The target was an HTH Mu-type domain-containing protein from Pseudoalteromonas.

Target sequence: MTQKARLQEIITGPEYWTLEEICNASETIFHKKDTPAAMSARWREIVDGPNLTKLKRVRKGTKNLWEYRIQAEPANDD

Starting nanobody, numbered sequentially along the chain: EVQLLESGGGEVQPGGSLRLSCAASGFPLRTYWSSWYRQAPGKQREWVSTITNGAVTAYAESVKGRFTISRDNAKNTLYLQMSSLRAEDTAVYYCATIRYYYRGGSLEPDIYWGQGTLVTVKP

Here is the predicted structure of the unmutated complex.
Amino acid sequence: MTQKARLQEIITGPEYWTLEEICNASETIFHKKDTPAAMSARWREIVDGPNLTKLKRVRKGTKNLWEYRIQAEPANDD
Amino acid sequence: EVQLLESGGGEVQPGGSLRLSCAASGFPLRTYWSSWYRQAPGKQREWVSTITNGAVTAYAESVKGRFTISRDNAKNTLYLQMSSLRAEDTAVYYCATIRYYYRGGSLEPDIYWGQGTLVTVKP
């Protein structure tokens, strides 16, 4: 499973994640050590499309702490 | 109330196969990340496999090609199909589910554990 695929699985859903939270989840869920810089690079490689929307914002109550989310549409190619 | 119940453990000869089941109640498995862990006597619990809520799978290197994780959402049950079993696979196998919640300004994991099922691979 690639580092990009781990990032995508972690941040696809209703929650926004900081890079540090993403790395902690990667270790907990996949037992892989990642760095914030590497995950930031993988984020930039993910492409928006009709079934995938990238979202980011500053975390409420912070000045510069970015958080990331992917909103994906359900698969319907039966 | 969240409950996880493993079954399917037992004794098997080297090279044999077993299928472990983990029946979940109190929550739908498809909304959680689910994993198998194992603990041999006198050793730390080690990760075996994960299936995501998006059905993407990952495996520890020691079990790749021999073990398959799967989930049946209609039965709310997680499975581990084990084949080509070796003596070093002898352990208590645990299922676990993982969900993240905001706590104190950050996302933190809640991990729920089953009670375990013993797998013994005879020498």
């Amino acid at each position: 499973m690639t580092q990009k695929a781990r990032l995508q699985e972690i941040i696809t859903g209703p929650e926004y994640w900081t890079l540090e939270e993403i790395c902690n989840a990667s270790e907990t869920i996949f037992h892989k050590k990642d760095t914030p810089a590497a995950m930031s690079a993988r984020w930039r490689e993910i492409v928006d499309g009709p079934n995938l929307t990238k979202l980011k914002r500053v975390r409420k109550g912070t000045k510069n702490l970015w958080e990331y989310r992917i909103q994906a549409e359900p698969a319907n190619d039966d | 109330e969240v409950q996880l119940l493993e079954s399917g453990g037992g004794e098997v000869q080297p090279g044999g196969s077993l299928r472990l089941s983990c029946a979940a109640s109190g929550f739908p498995l498809r909304t959680y990340w689910s994993s198998w862990y194992r603990q041999a006597p006198g050793k730390q619990r080690e990760w075996v496999s994960t299936i995501t809520n998006g059905a993407v799978t990952a495996y520890a290197e020691s079990v790749k090609g021999r073990f398959t994780i799967s989930r049946d959402n209609a039965k709310n049950t997680l499975y581990l199909q084990m084949s080509s079993l070796r003596a070093e696979d002898t352990a208590v196998y645990y299922c676990a589910t993982i969900r993240y919640y905001y706590r104190g300004g950050s996302l933190e994991p809640d991990i729920y554990w089953g009670q375990g099922t013993l797998v013994t691979v005879k020498p």

All structures and binding effects described here were computed rather than measured.

Our calculations indicated that the first step, I98L with Y102L in the binder's CDR3, disfavored complex formation. Y102 had packed against and hydrogen-bonded to target R59, which leucine only grazed. That loss may have outweighed new contacts from L98 to target I29 and from the binder's G54 backbone to target E9. The starting design remained the incumbent, the best so far.

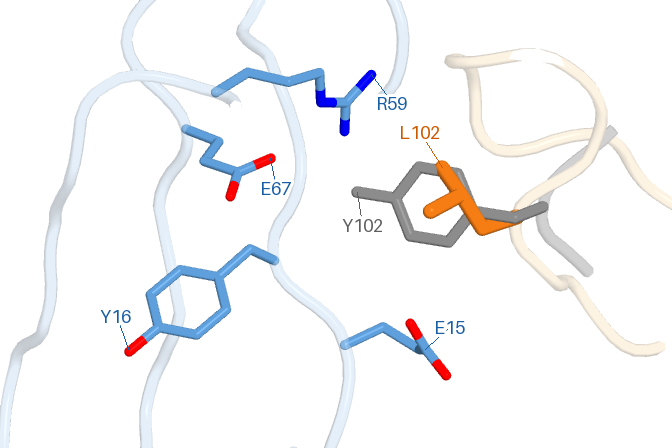
Y102L near target R59, with the old side chain gray, the new one orange and target residues blue. The close-ups each come from a single predicted structure, whose polar contacts are dashed; the description keeps to bonds found in a majority of the models.

Introduced into the incumbent, W33L in CDR1 and A58L in CDR2 produced a large loss in predicted binding. W33 had rested against target I10, W17 and I29, and A58 against target F30. The variant could not be placed reliably on the target, so neither replacement could be singled out.

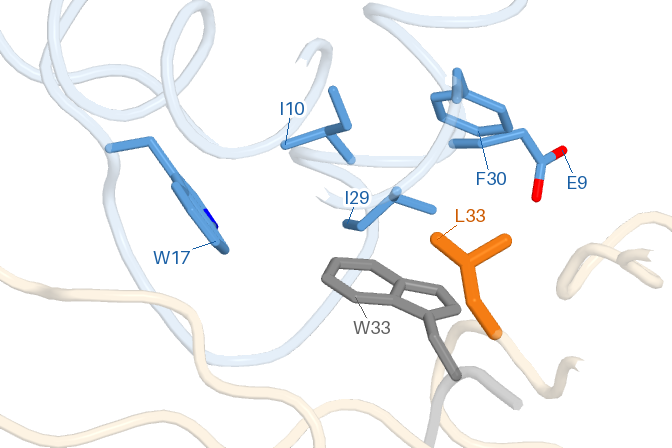
W33L with target I10, W17, I29 and F30.

Predicted affinity for the T52H variant stayed about the same, and the incumbent stood. Histidine at this CDR2 position kept threonine's hydrogen bond to target E9 but lost its packing against target F30, while binder I98 gained contact with target I29. Either polar side chain apparently suited the acidic partner.

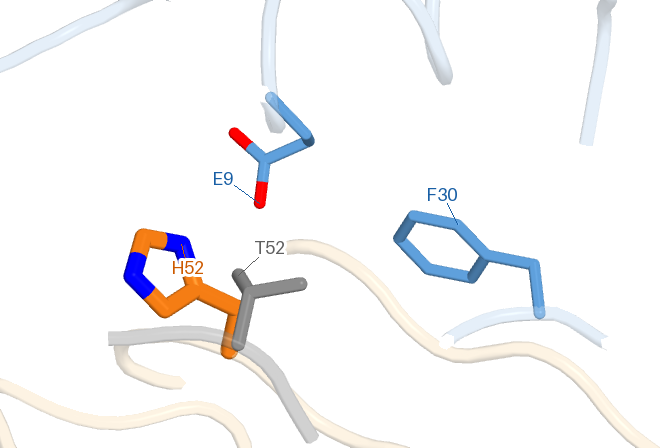
T52H beside target E9 and F30.

With T57P in CDR2 and Y100G in CDR3, the modeled grip on the target loosened greatly. Position 57 only brushed target M1 before and after, whereas glycine gave up the tyrosine's packing against target W17, A25 and I29. The binder shifted, and its G105 and L107 lost contacts too, suggesting that the ring had helped seat the loop.

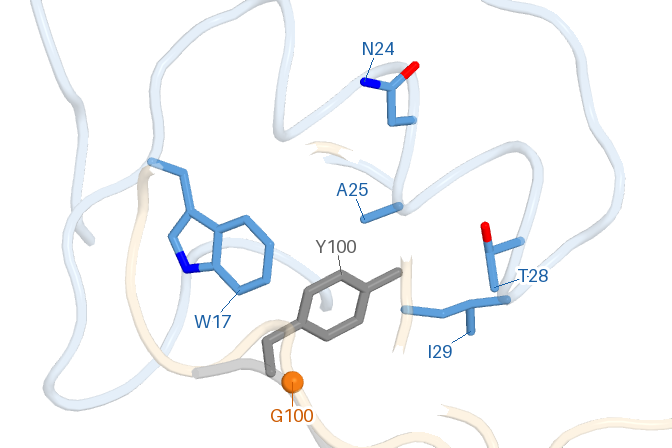
Y100G with target W17, A25 and I29.

After Y32V in CDR1 and Y100F, the binder was predicted to bind tighter, and this variant became the incumbent. Phenylalanine kept the tyrosine's partners and added target T28. Binder I98 gained target I29, while binder L107 lost target E15. Position 32 made no lasting contact in either form, but an indirect contribution could not be excluded.

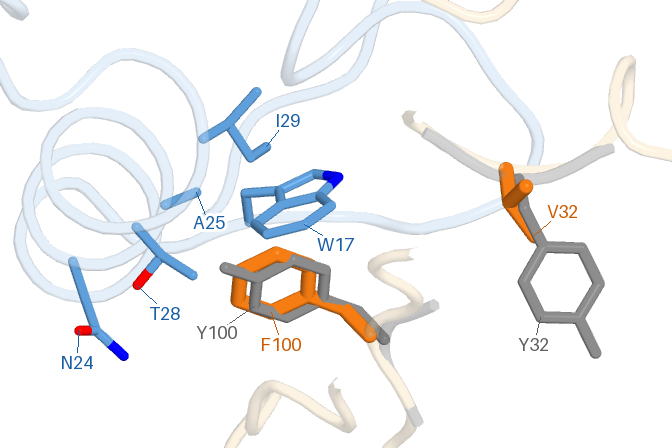
Y100F and Y32V, with target W17, A25, T28 and I29.

The calculations indicated that A58S with F100Y disfavored binding, so neither was kept. Serine still lay against target F30, and the restored tyrosine no longer packed against target T28. Either that lost contact or a polar hydroxyl beside the nonpolar F30 ring might have been responsible.

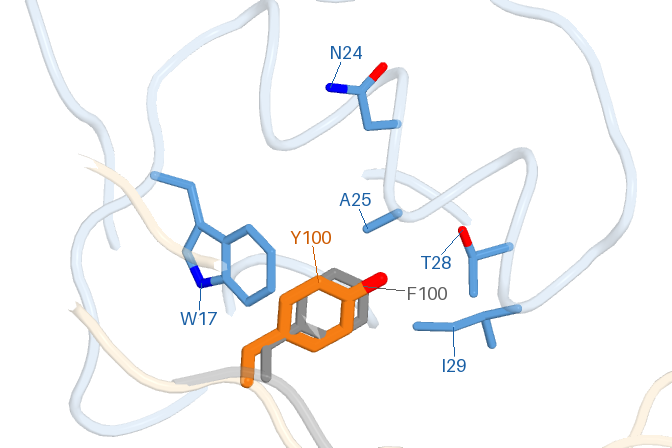
F100Y with target W17, A25, T28 and I29.

Introduced into CDR2, G54A and V56T produced essentially no net change in predicted binding and were not retained. Position 54 still only grazed target E9. Threonine preserved valine's packing against target M1 and E9 and added a hydrogen bond to E9, perhaps worth little more than the bonds to water it replaced.

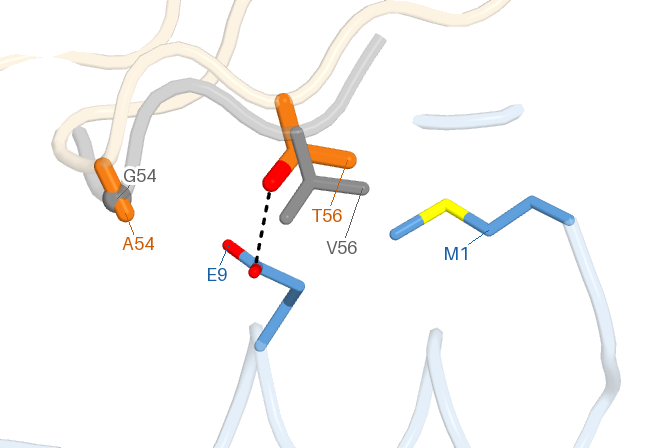
V56T and G54A near target M1 and E9.

Predicted affinity for the S106R variant was about level with that of the incumbent, which stayed. This CDR3 serine had packed against target E21, whereas arginine only skimmed target E21 and R59. The added positive charge formed no salt bridge despite the nearby acid.

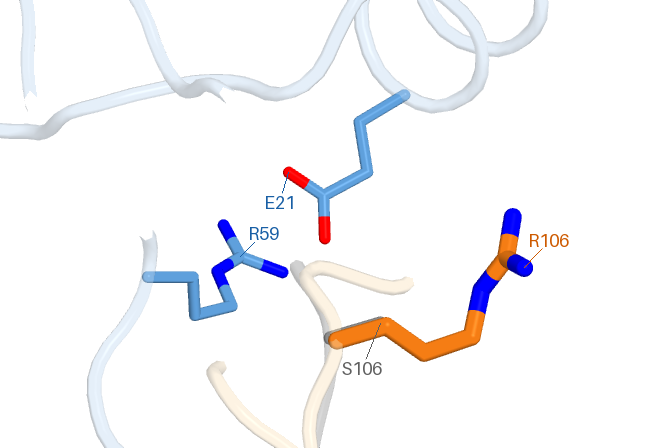
S106R near target E21 and R59.

The computed grip of the variant carrying W33F and F100Y tightened, making it the incumbent. The smaller ring at 33 kept target I29 and exchanged target W17 for E9. Y100 gave up target T28, and binder L107 regained target E15. Because F100Y had earlier accompanied a loss, W33F seemed the likelier contributor, although it was never tested alone.

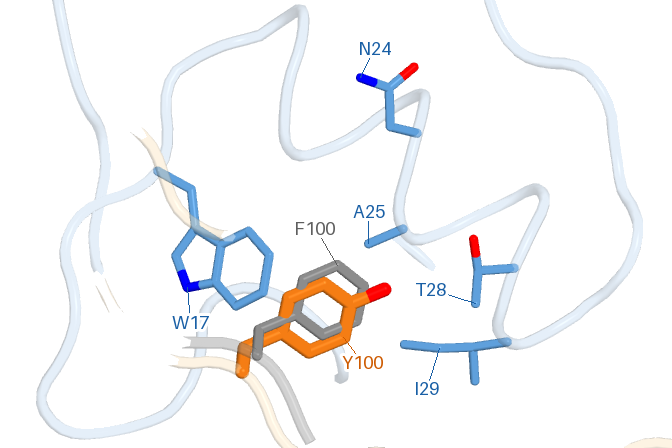
F100Y shown with target W17, N24, A25, T28 and I29.

After Y100M, the binder was expected to bind more loosely. Methionine reached target W17 and A25 but not I29, and contacts elsewhere in CDR3 were rearranged. This single replacement suggested that a flat aromatic ring covered the patch better than a flexible nonpolar chain.

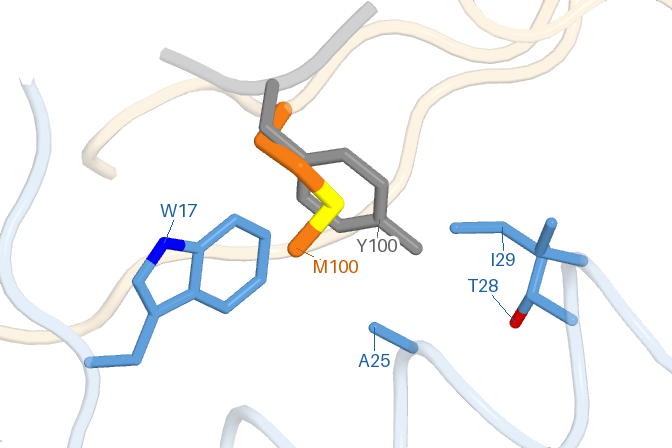
Y100M with target W17, A25 and I29.

Our calculations indicated that Y100W with G105R, both in CDR3, strongly disfavored complex formation. Tryptophan kept the tyrosine's partners, and R105 kept the backbone hydrogen bond to target R59. However, binder I98 lost its packing against target I29, as did binder Y102 against target R59. The added bulk may have displaced these neighbors.

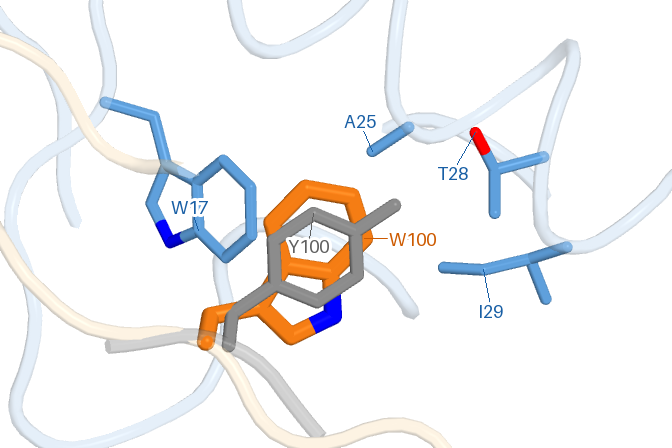
Y100W with target W17, A25 and I29.

Placed in the incumbent's CDR3, S106D and L107D produced a large loss in modeled binding. L107 had packed against target E15, W17 and E21, with a backbone hydrogen bond to E21. D107 instead brought a negative charge close to that glutamate, and D106 found no stable partner. Binder Y102 and G105 also released target R59. Repulsion and lost packing were both plausible causes.

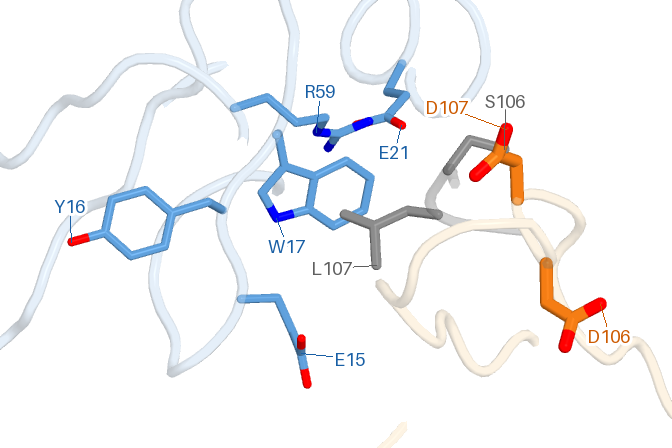
L107D and S106D with target E15, W17, E21 and R59.

Predicted affinity for the variant combining L107D with I111L, also in CDR3, fell steeply. I111 had only brushed target T28, and neither new residue held a lasting contact. The binder shifted and again lost its hold on target R59. Two large losses sharing L107D pointed to aspartate as a poor match for this partly acidic surface.

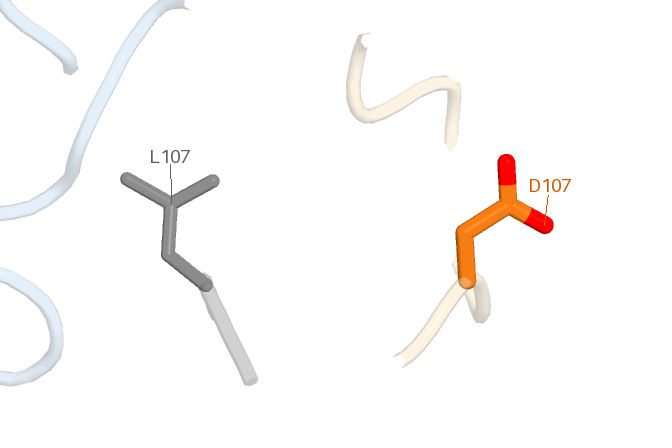
L107D, with the old binder laid onto the new pose and no target residue near enough to draw.

The modeled grip of the N53R variant tightened, and it became the incumbent. This CDR2 asparagine had scarcely reached target E9. The longer, positively charged arginine formed a salt bridge with target E15 and hydrogen bonds to the backbone of target I10 and T12, which probably explained the gain. Binder F33 also picked up packing against target I10.

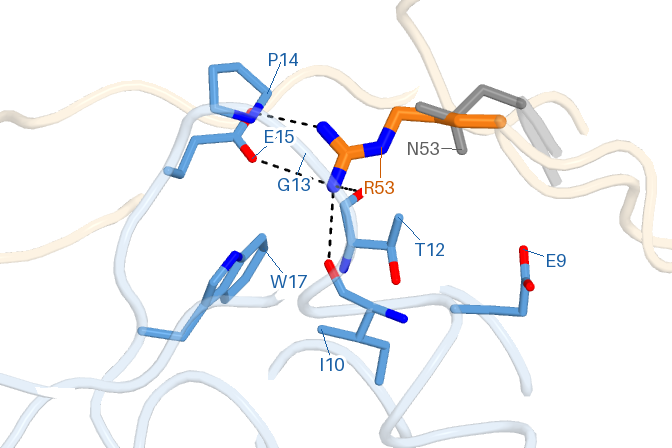
N53R with target E9, I10, T12 and E15.

After S106G, the binder was predicted to bind much as before, and the incumbent was kept. Serine and glycine alike made only glancing contact with target E21 and R59, so the side chain seemed to contribute little.

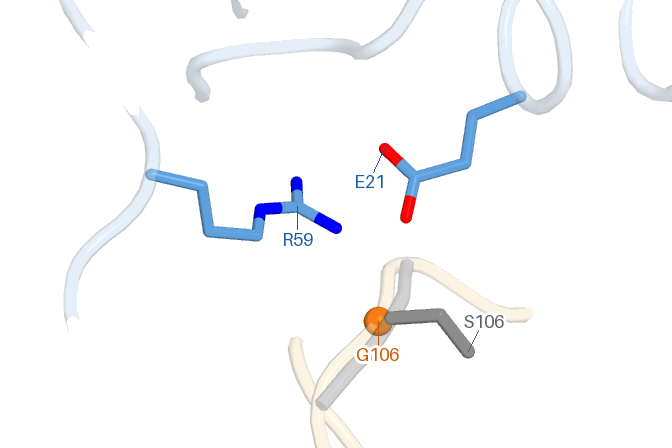
S106G near target E21 and R59.

The calculations indicated that T52F with A58Y strongly disfavored the complex. Phenylalanine kept the packing at 52 but could not hydrogen-bond to target E9, and Y58 touched target M1 but no longer F30. The binder's framework residue Y37 also lost its hydrogen bond and packing with target H31, suggesting that the larger CDR2 side chains crowded this part of the interface.

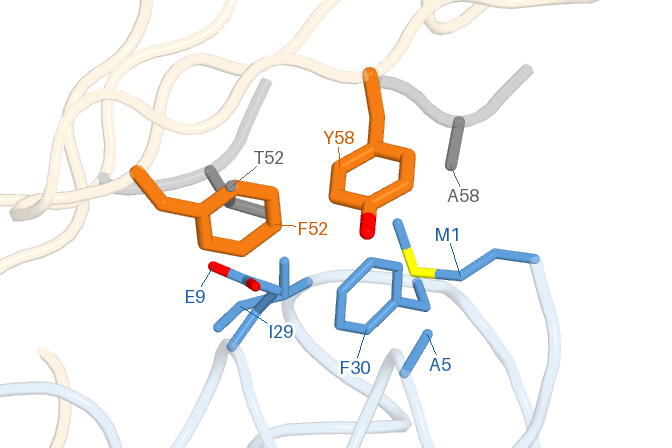
T52F and A58Y with target M1, E9 and F30.

Introduced into the incumbent, Y100N and G105R produced a loss in predicted binding. Asparagine lay against target E15 and W17, leaving A25 and I29, and position 105 lost its backbone bond to target R59. A short polar side chain probably covered the nonpolar patch poorly, though the two effects were not separated.

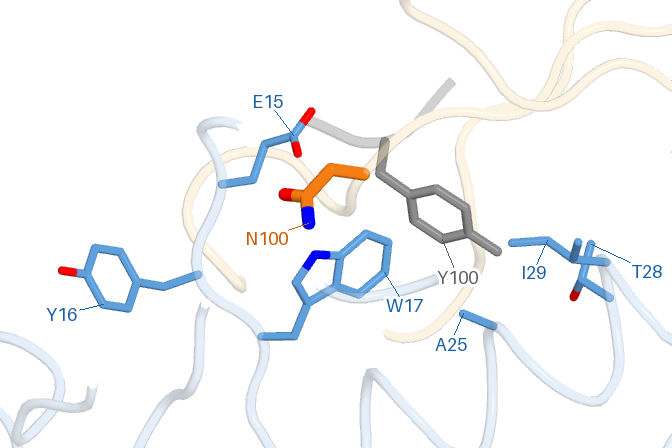
Y100N with target E15, W17, A25 and I29.

Predicted affinity for the variant with Y100F and G105R stayed about the same, leaving the incumbent in place. Phenylalanine covered target W17, A25 and I29, and the R105 backbone bonded to target R59. G105R therefore appeared tolerable, which implicated tryptophan and asparagine at 100 in the earlier pairings.

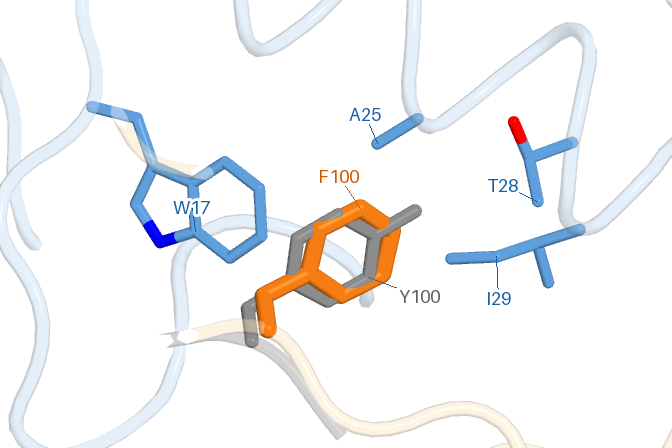
Y100F with target W17, A25 and I29.

The best design overall carried Y32V, W33F and N53R, with position 100 back at tyrosine. It was predicted to bind far better than the start, and its interface was modeled with confidence.

Final sequence: EVQLLESGGGEVQPGGSLRLSCAASGFPLRTVFSSWYRQAPGKQREWVSTITRGAVTAYAESVKGRFTISRDNAKNTLYLQMSSLRAEDTAVYYCATIRYYYRGGSLEPDIYWGQGTLVTVKP

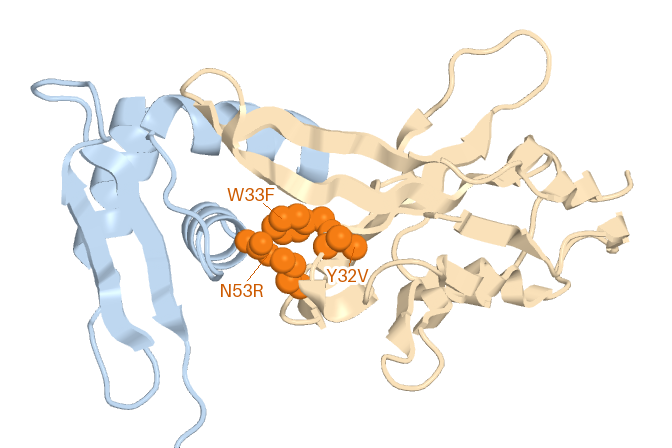
The whole final complex, with the target pale blue, the binder pale orange and the side chains changed by Y32V, W33F and N53R as orange spheres.

Taken together, the predictions favored a binder that covered the target's nonpolar surface around W17, A25 and I29 with medium-sized rings: tyrosine or phenylalanine at 100 and, less certainly, phenylalanine at 33. They favored leucine at 107 against target E15, W17 and E21, and arginine at 53 to engage target E15 and the nearby backbone. In CDR2, a hydrogen-bond donor at 52 suited target E9, and a small alanine at 58 suited target F30. The binder's Y102 and G105 backbone held target R59, its framework Y37 and W47 met target H31, and its T50 bonded to the backbone of target I29, although these last three binder positions were never varied.

The predictions argued against a flexible, small or oversized residue at binder position 100 and a negative charge at 107. On the weaker evidence of single paired steps, they also discouraged leucine at 33 or 102 and bulky side chains at 52 and 58 together.